The binder covers a surface of its target, a thioesterase domain-containing protein, where a largely nonpolar helix face lies beside the exposed edge of a β-sheet. This 91-residue minibinder pairs its first strand with that edge and rests its third helix against the target helix.

Target sequence: MKADERHLNPLGGVHGGFAATVLDSVTGCAVHSMLEAGVGYGTIDLNIKMCRPIPQNVELLATGNVINLSKNLGISEGKIVDENGKIYAYASATCMIIRK

Starting binder: HPPKQRLGTIEILIKEEDGIKTLIFILLISKEIWKEIEKFIKSNEKIRETARLKKVSDNRFYIIMESKDDTIFELMHEIVERINEVIDELQ

At the start, binder Ile12, Ile14 and Glu16 form backbone hydrogen bonds with target Ala62, Leu60 and Asn57, respectively. All structures and outcomes here are computed predictions, none verified by measurement. Each trial makes one swap in the parent, the best design up to that point.

## Trial 1: V80I

One would expect the V80I variant to bind the target about as tightly as the parent. Val80, in the binder's third helix, only grazes target Ser25 and Cys29, while isoleucine, one carbon larger, settles against both. The closer contact brings no evident gain, and valine stays.

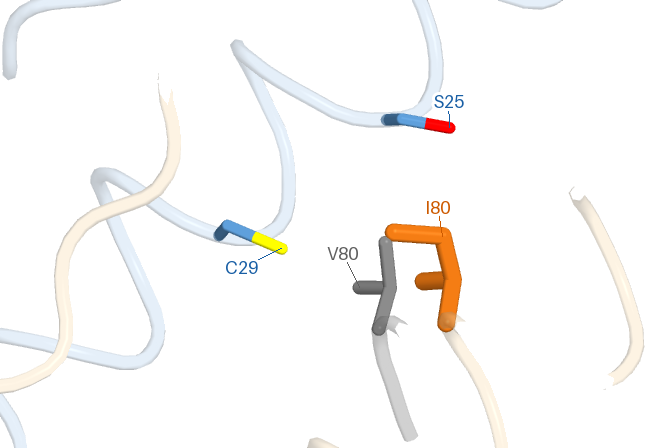
V80I beside target Ser25 and Cys29, with the old side chain gray, the new one orange and target residues blue. The close-ups each come from a single predicted structure, whose polar contacts are dashed; a bond that most other predictions lack is treated as absent in the text.

## Trial 2: I14R

The I14R swap is predicted to reduce affinity sharply. Ile14, on the binder's first strand, nestles among target Phe18, Val22, Leu60 and Ile80. With arginine, the binder has no reliable placement, probably because this oily pocket cannot compensate for burying a charge. Isoleucine stays.

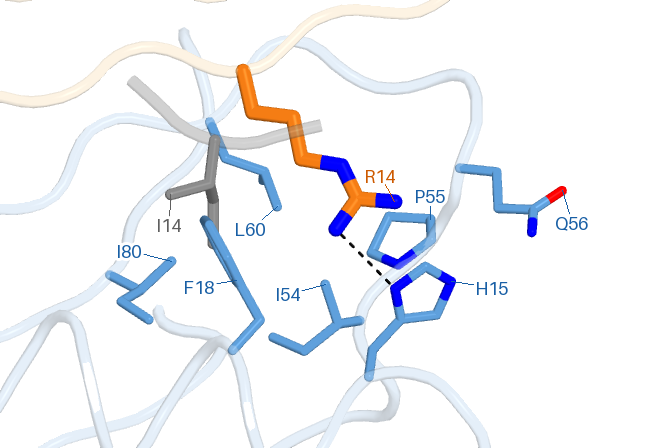
I14R with nearby target residues including Phe18, Leu60 and Ile80.

## Trial 3: V80L

With V80L, predicted affinity falls steeply. Binder Val80 lightly touches target Ser25 and Cys29, but the leucine variant yields no trustworthy complex and is dropped. Since the equally large isoleucine is tolerated, shape is the likely problem: leucine branches farther from the backbone and may crowd the target helix.

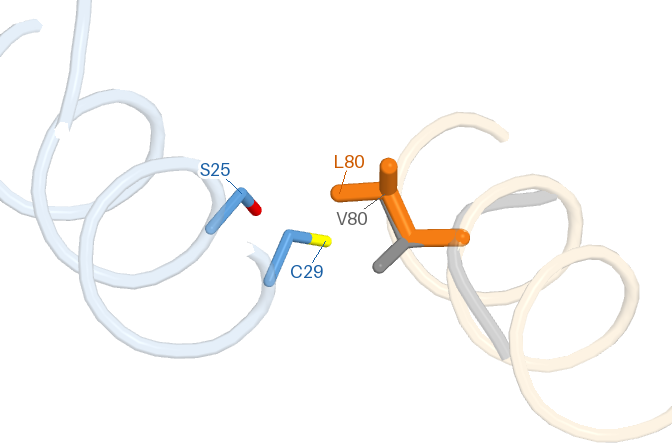
V80L, overlaid on the parent's pose, beside target Ser25 and Cys29.

## Trial 4: F73T

One would expect the F73T variant to bind more tightly than the parent. Phe73, in the binder's third helix, leans on target Phe18. Threonine meets target Thr21 instead, and binder Lys21 now lies against Phe18. The smaller side chain may let its neighbors fit better around that target ring. This variant becomes the parent.

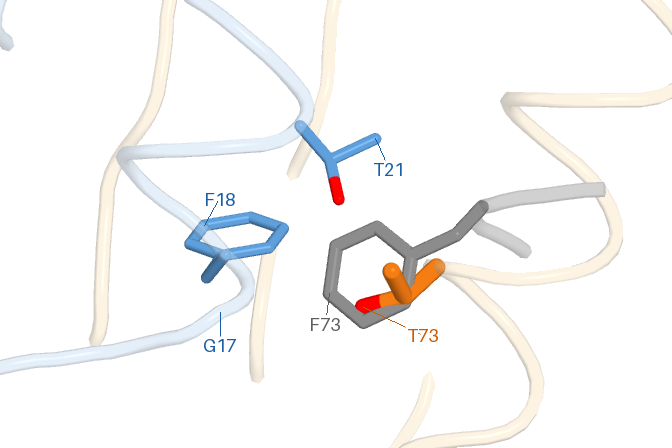
F73T near target Gly17, Phe18 and Thr21.

## Trial 5: E16N

The E16N swap reduces computed affinity. Both the old and new residues, on the binder's first strand, make the same backbone hydrogen bond with target Asn57, so the contacts do not explain the loss. Glutamate's charge or reach may matter, and it stays.

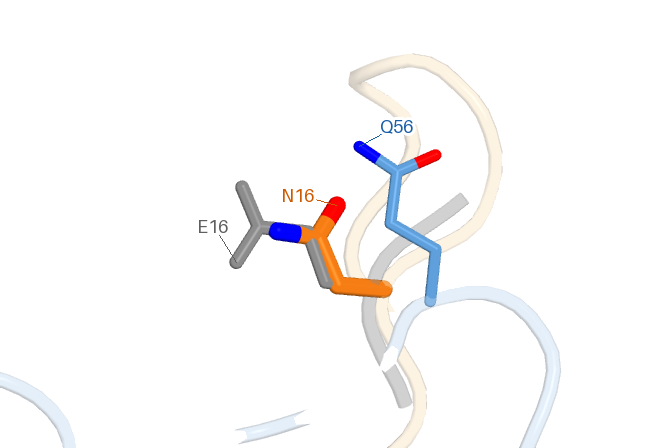
E16N beside target Gln56.

## Trial 6: L13K

With L13K, predicted affinity stays about where it was. Leu13, on the binder's first strand, rests on target Leu61, whereas lysine reaches target Glu59 and forms a salt bridge. Exchanging a nonpolar contact for a charge pair appears to be an even trade, and the parent is unchanged.

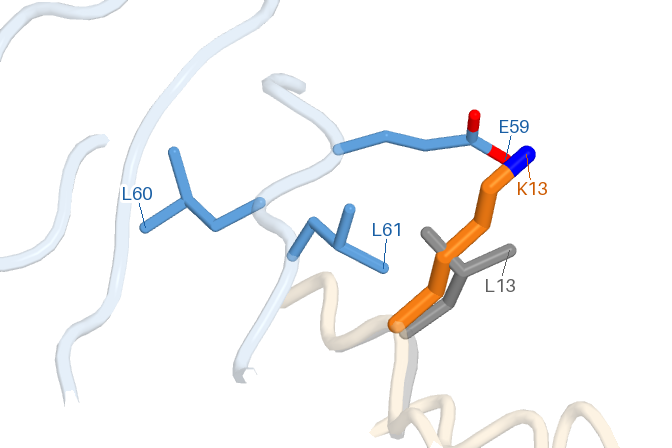
L13K alongside target Glu59, Leu60 and Leu61.

## Trial 7: I14M

One would expect the I14M variant to bind about as tightly as the parent. Like binder Ile14, methionine contacts target Phe18, Val22, Leu60 and Ile80 and keeps the backbone bond to Leu60. Binder Leu13 also gains contact with target Glu59. The pocket seems to accept another nonpolar shape, but the swap is not carried forward.

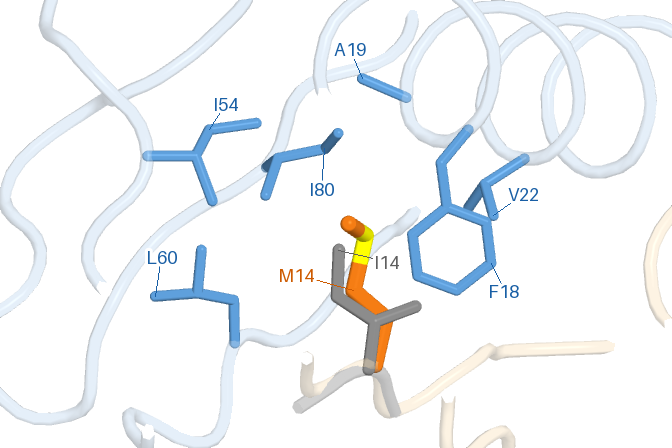
I14M among target residues including Phe18, Val22, Leu60 and Ile80.

## Trial 8: T22V

The T22V swap is predicted to be roughly neutral for affinity. Thr22, on the binder's second strand, only brushes target Phe18, as does valine. Replacing a hydroxyl with a methyl probably matters little at this fringe of the interface. Threonine stays.

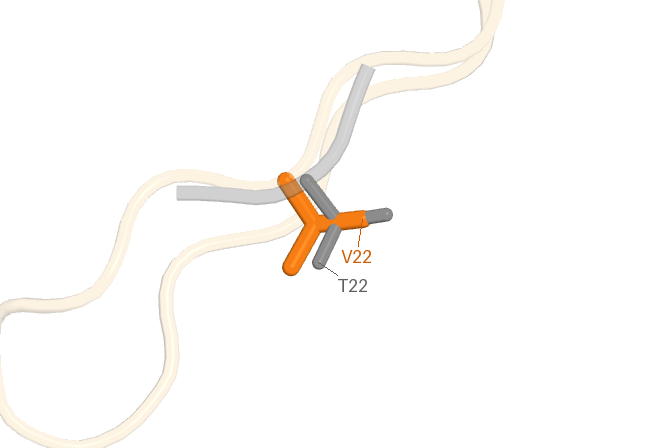
T22V, with no target residue close enough to draw.

## Trial 9: K15R

With K15R, modelled affinity hardly moves. Lys15, on the binder's first strand, lies against target Asn57 and Glu59, while arginine only skims these and Val58. Both side chains are long and positively charged, which may be enough beside the acidic Glu59. The parent keeps lysine.

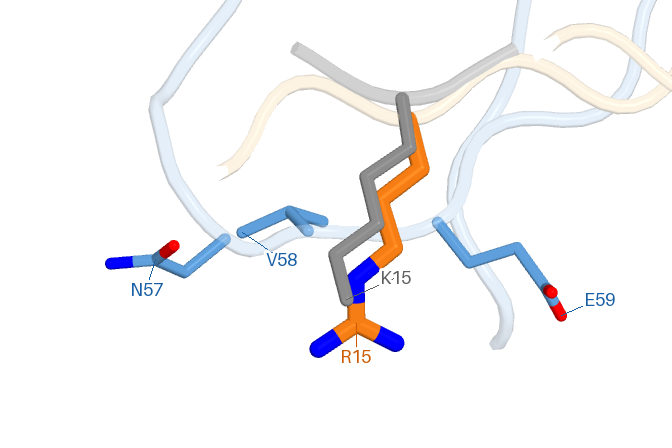
K15R beside target Asn57, Val58 and Glu59.

## Trial 10: I26W

One would expect the I26W variant to bind more weakly than the parent. Ile26, on the binder's second strand, scarcely reaches target Leu61. Tryptophan makes fuller contact, and binder Leu13 also meets target Glu59. These gains do not explain the loss, though the bulky ring may fit poorly among its binder neighbors. The swap is dropped.

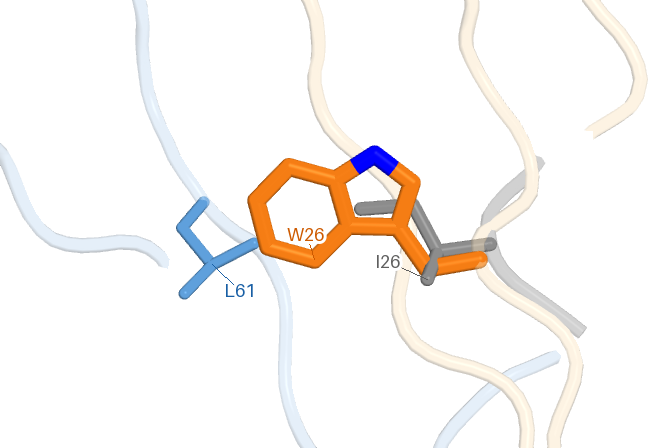
I26W next to target Leu61.

## Trial 11: K15V

The K15V swap lowers predicted affinity. Binder Lys15 contacts target Asn57 and Glu59, but valine retains only Glu59. Because arginine is tolerated with looser contacts, the missing positive charge near Glu59 is a plausible cause. Lysine stays.

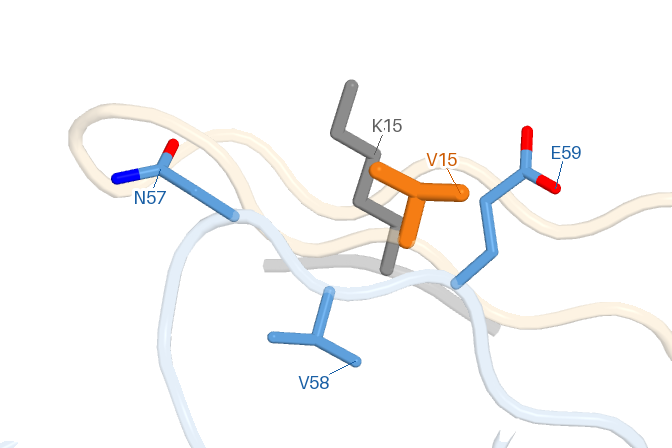
K15V near target Asn57, Val58 and Glu59.

## Trial 12: I12H

With I12H, computed affinity drops sharply. Ile12, on the binder's first strand, presses against target Val22 and Val26 while its backbone pairs with Ala62. The histidine variant cannot be placed with confidence and is discarded. A flat, polar ring is probably a poor partner for these valines.

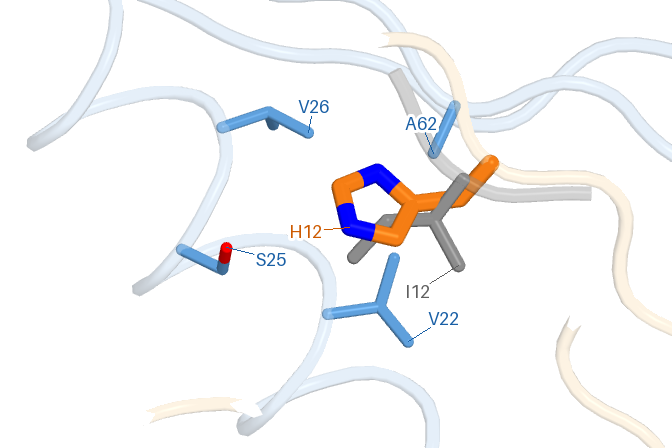
I12H among target Val22, Ser25, Val26 and Ala62.

## Trial 13: I12L

One would expect the I12L variant to bind more tightly than the parent. Leucine preserves the contacts with target Val22 and Val26 and the backbone bond to Ala62, while binder Leu23 loses touch with target Phe18. The contacts alone do not explain the gain, but leucine's branching may suit this nonpolar patch better. The new parent carries F73T and I12L.

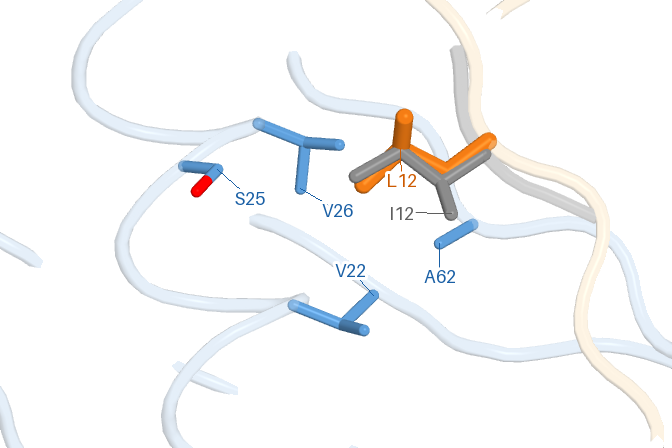
I12L among target Val22, Ser25, Val26 and Ala62.

## Trial 14: R6K

The R6K swap is about neutral for predicted affinity. Arg6, in a binder loop, hydrogen-bonds to the backbone of target Ser33, Met34 and Leu35 and rests against Leu35. Lysine merely grazes Ser33 and Met34, suggesting that those bonds add little net benefit. Arginine stays.

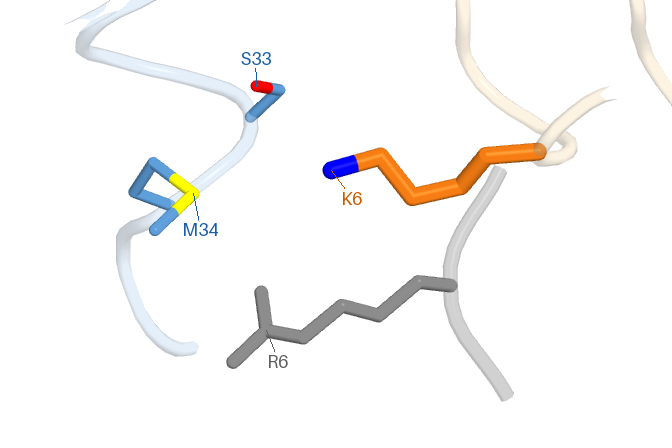
R6K near target Ser33 and Met34, with the parent overlaid on the new pose.

## Trial 15: E16H

With E16H, predicted affinity falls. In this parent, binder Glu16 touches and hydrogen-bonds to target His15, besides pairing with the Asn57 backbone. Histidine keeps all of this, and binder His77 gains a hydrogen bond to target Asp24, so the contacts leave the loss unexplained. Like asparagine, histidine removes a negative charge, a possible common cause. Glutamate stays.

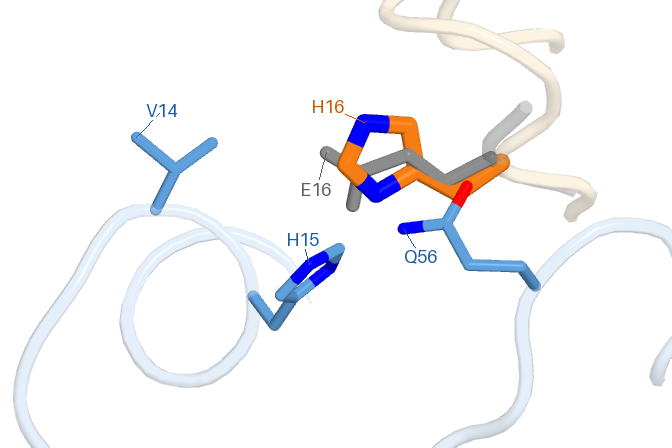
E16H beside target Val14, His15 and Gln56.

## Trial 16: I14K

One would expect the I14K variant to bind far more weakly than the parent. Binder Ile14 occupies the pocket of target Phe18, Val22, Leu60 and Ile80, and with lysine no dependable bound arrangement emerges. Flexible methionine is tolerated while arginine is not, so buried charge is again the likely cause. The swap is dropped.

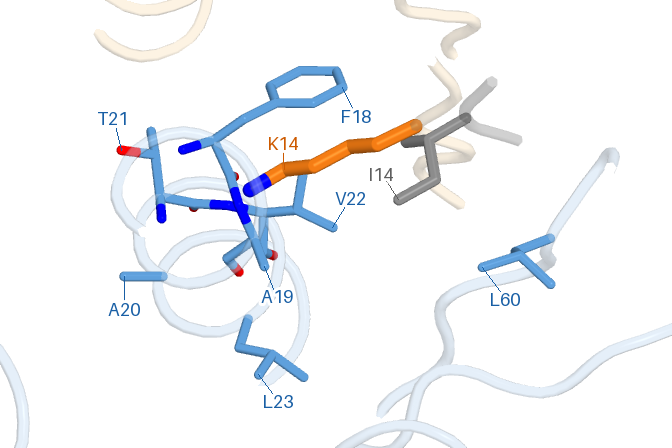
I14K, overlaid on the parent's pose, near target residues including Phe18, Val22 and Leu60.

## Trial 17: R6F

The R6F swap reduces modelled affinity. Where binder Arg6 bonds to the target backbone from Ser33 to Leu35, phenylalanine finds no lasting contact, and binder Met76 also loses target Phe18. Lysine is tolerated without those bonds, so a flexible, positive side chain may be what suits the backbone carbonyls at this end of the target helix. Arginine stays.

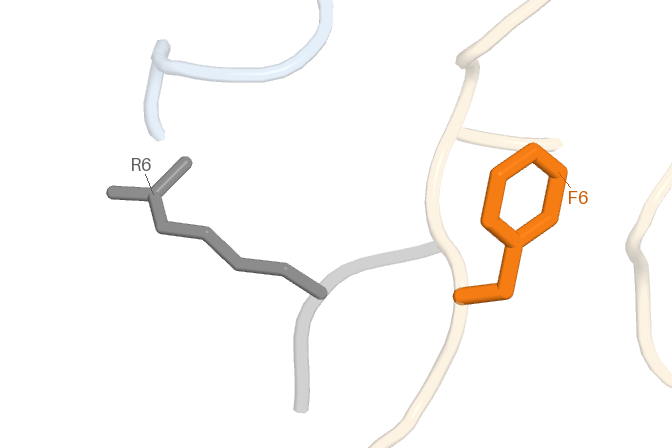
R6F, with the parent overlaid on the new pose and no target residue close enough to draw.

## Trial 18: M76L

With M76L, predicted affinity rises greatly. Met76, in the binder's third helix, lies against target Phe18, Thr21 and Val22, whereas leucine only brushes Ser25 and Cys29, and the binder shifts on the target. Binder Leu7 now contacts target Ser33, and the backbone of binder Gly8 hydrogen-bonds to Ser33 and to the backbone of target Val66.

In exchange, binder Glu11 and Leu12 lose contact with target Thr63 and Val22, respectively, and binder Asp18 loses its backbone hydrogen bond to target Gln56. The gain probably comes from the new seating, which extends backbone pairing along the sheet edge, more than from leucine's own contacts. The swap is kept.

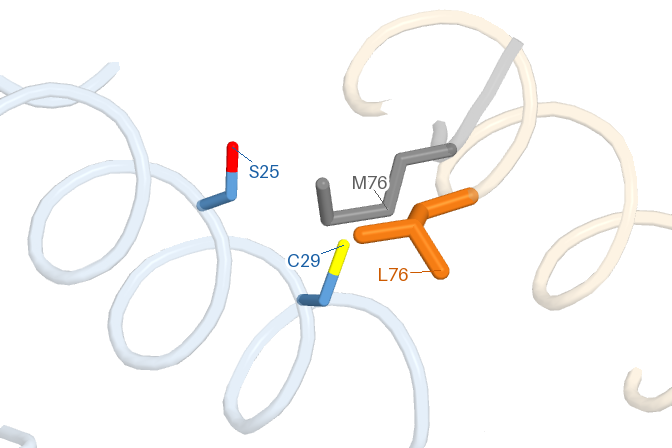
M76L near target Ser25 and Cys29, with the parent overlaid on the new pose.

## What this target wants

The best design combines F73T, I12L and M76L. Its interface is modelled with confidence, and it is predicted to bind far more tightly than the starting binder.

Final binder: HPPKQRLGTIELLIKEEDGIKTLIFILLISKEIWKEIEKFIKSNEKIRETARLKKVSDNRFYIIMESKDDTITELLHEIVERINEVIDELQ

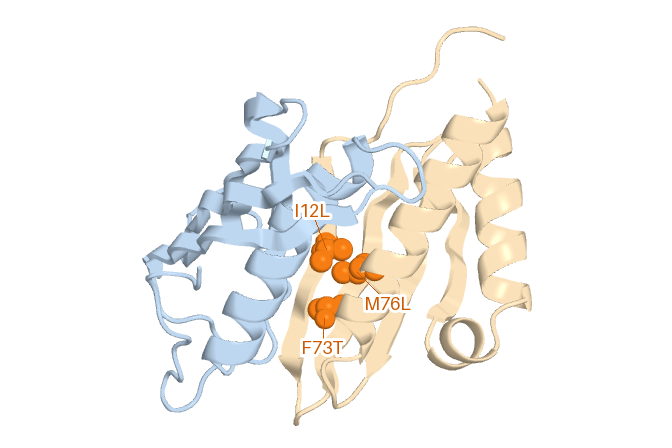
The final complex, with the target pale blue, the binder pale orange and the side chains changed by I12L, F73T and M76L as orange spheres.

The predictions favor a binder that extends the target's sheet, with binder Gly8, Ile10, Leu12, Ile14 and Glu16 pairing through their backbones with target Val66, Gly64, Ala62, Leu60 and Asn57. The side chains facing the target helix from the middle of this strand are nonpolar: isoleucine at binder position 10, leucine in preference to isoleucine at 12, and isoleucine or methionine at 14, in the pocket beside target Phe18.

On the binder's third helix, they favor modest side chains: threonine at 73, leucine at 76, and valine or isoleucine at 80. Binder Glu81, Asn84 and Asp88 add hydrogen bonds around target His32 and the following loop, though no swap tests them. Elsewhere on the binder, the predictions favor arginine or lysine at 6 and 15, and glutamate at 16. The tolerated alternatives were all assessed before the binder shifted, so they may not carry over.

The changes to avoid most, by these predictions, are a positive charge at binder position 14, histidine at 12 and leucine at 80. Smaller penalties follow phenylalanine at 6, valine at 15, asparagine or histidine at 16, and tryptophan at 26, where extra contact comes with weaker predicted binding.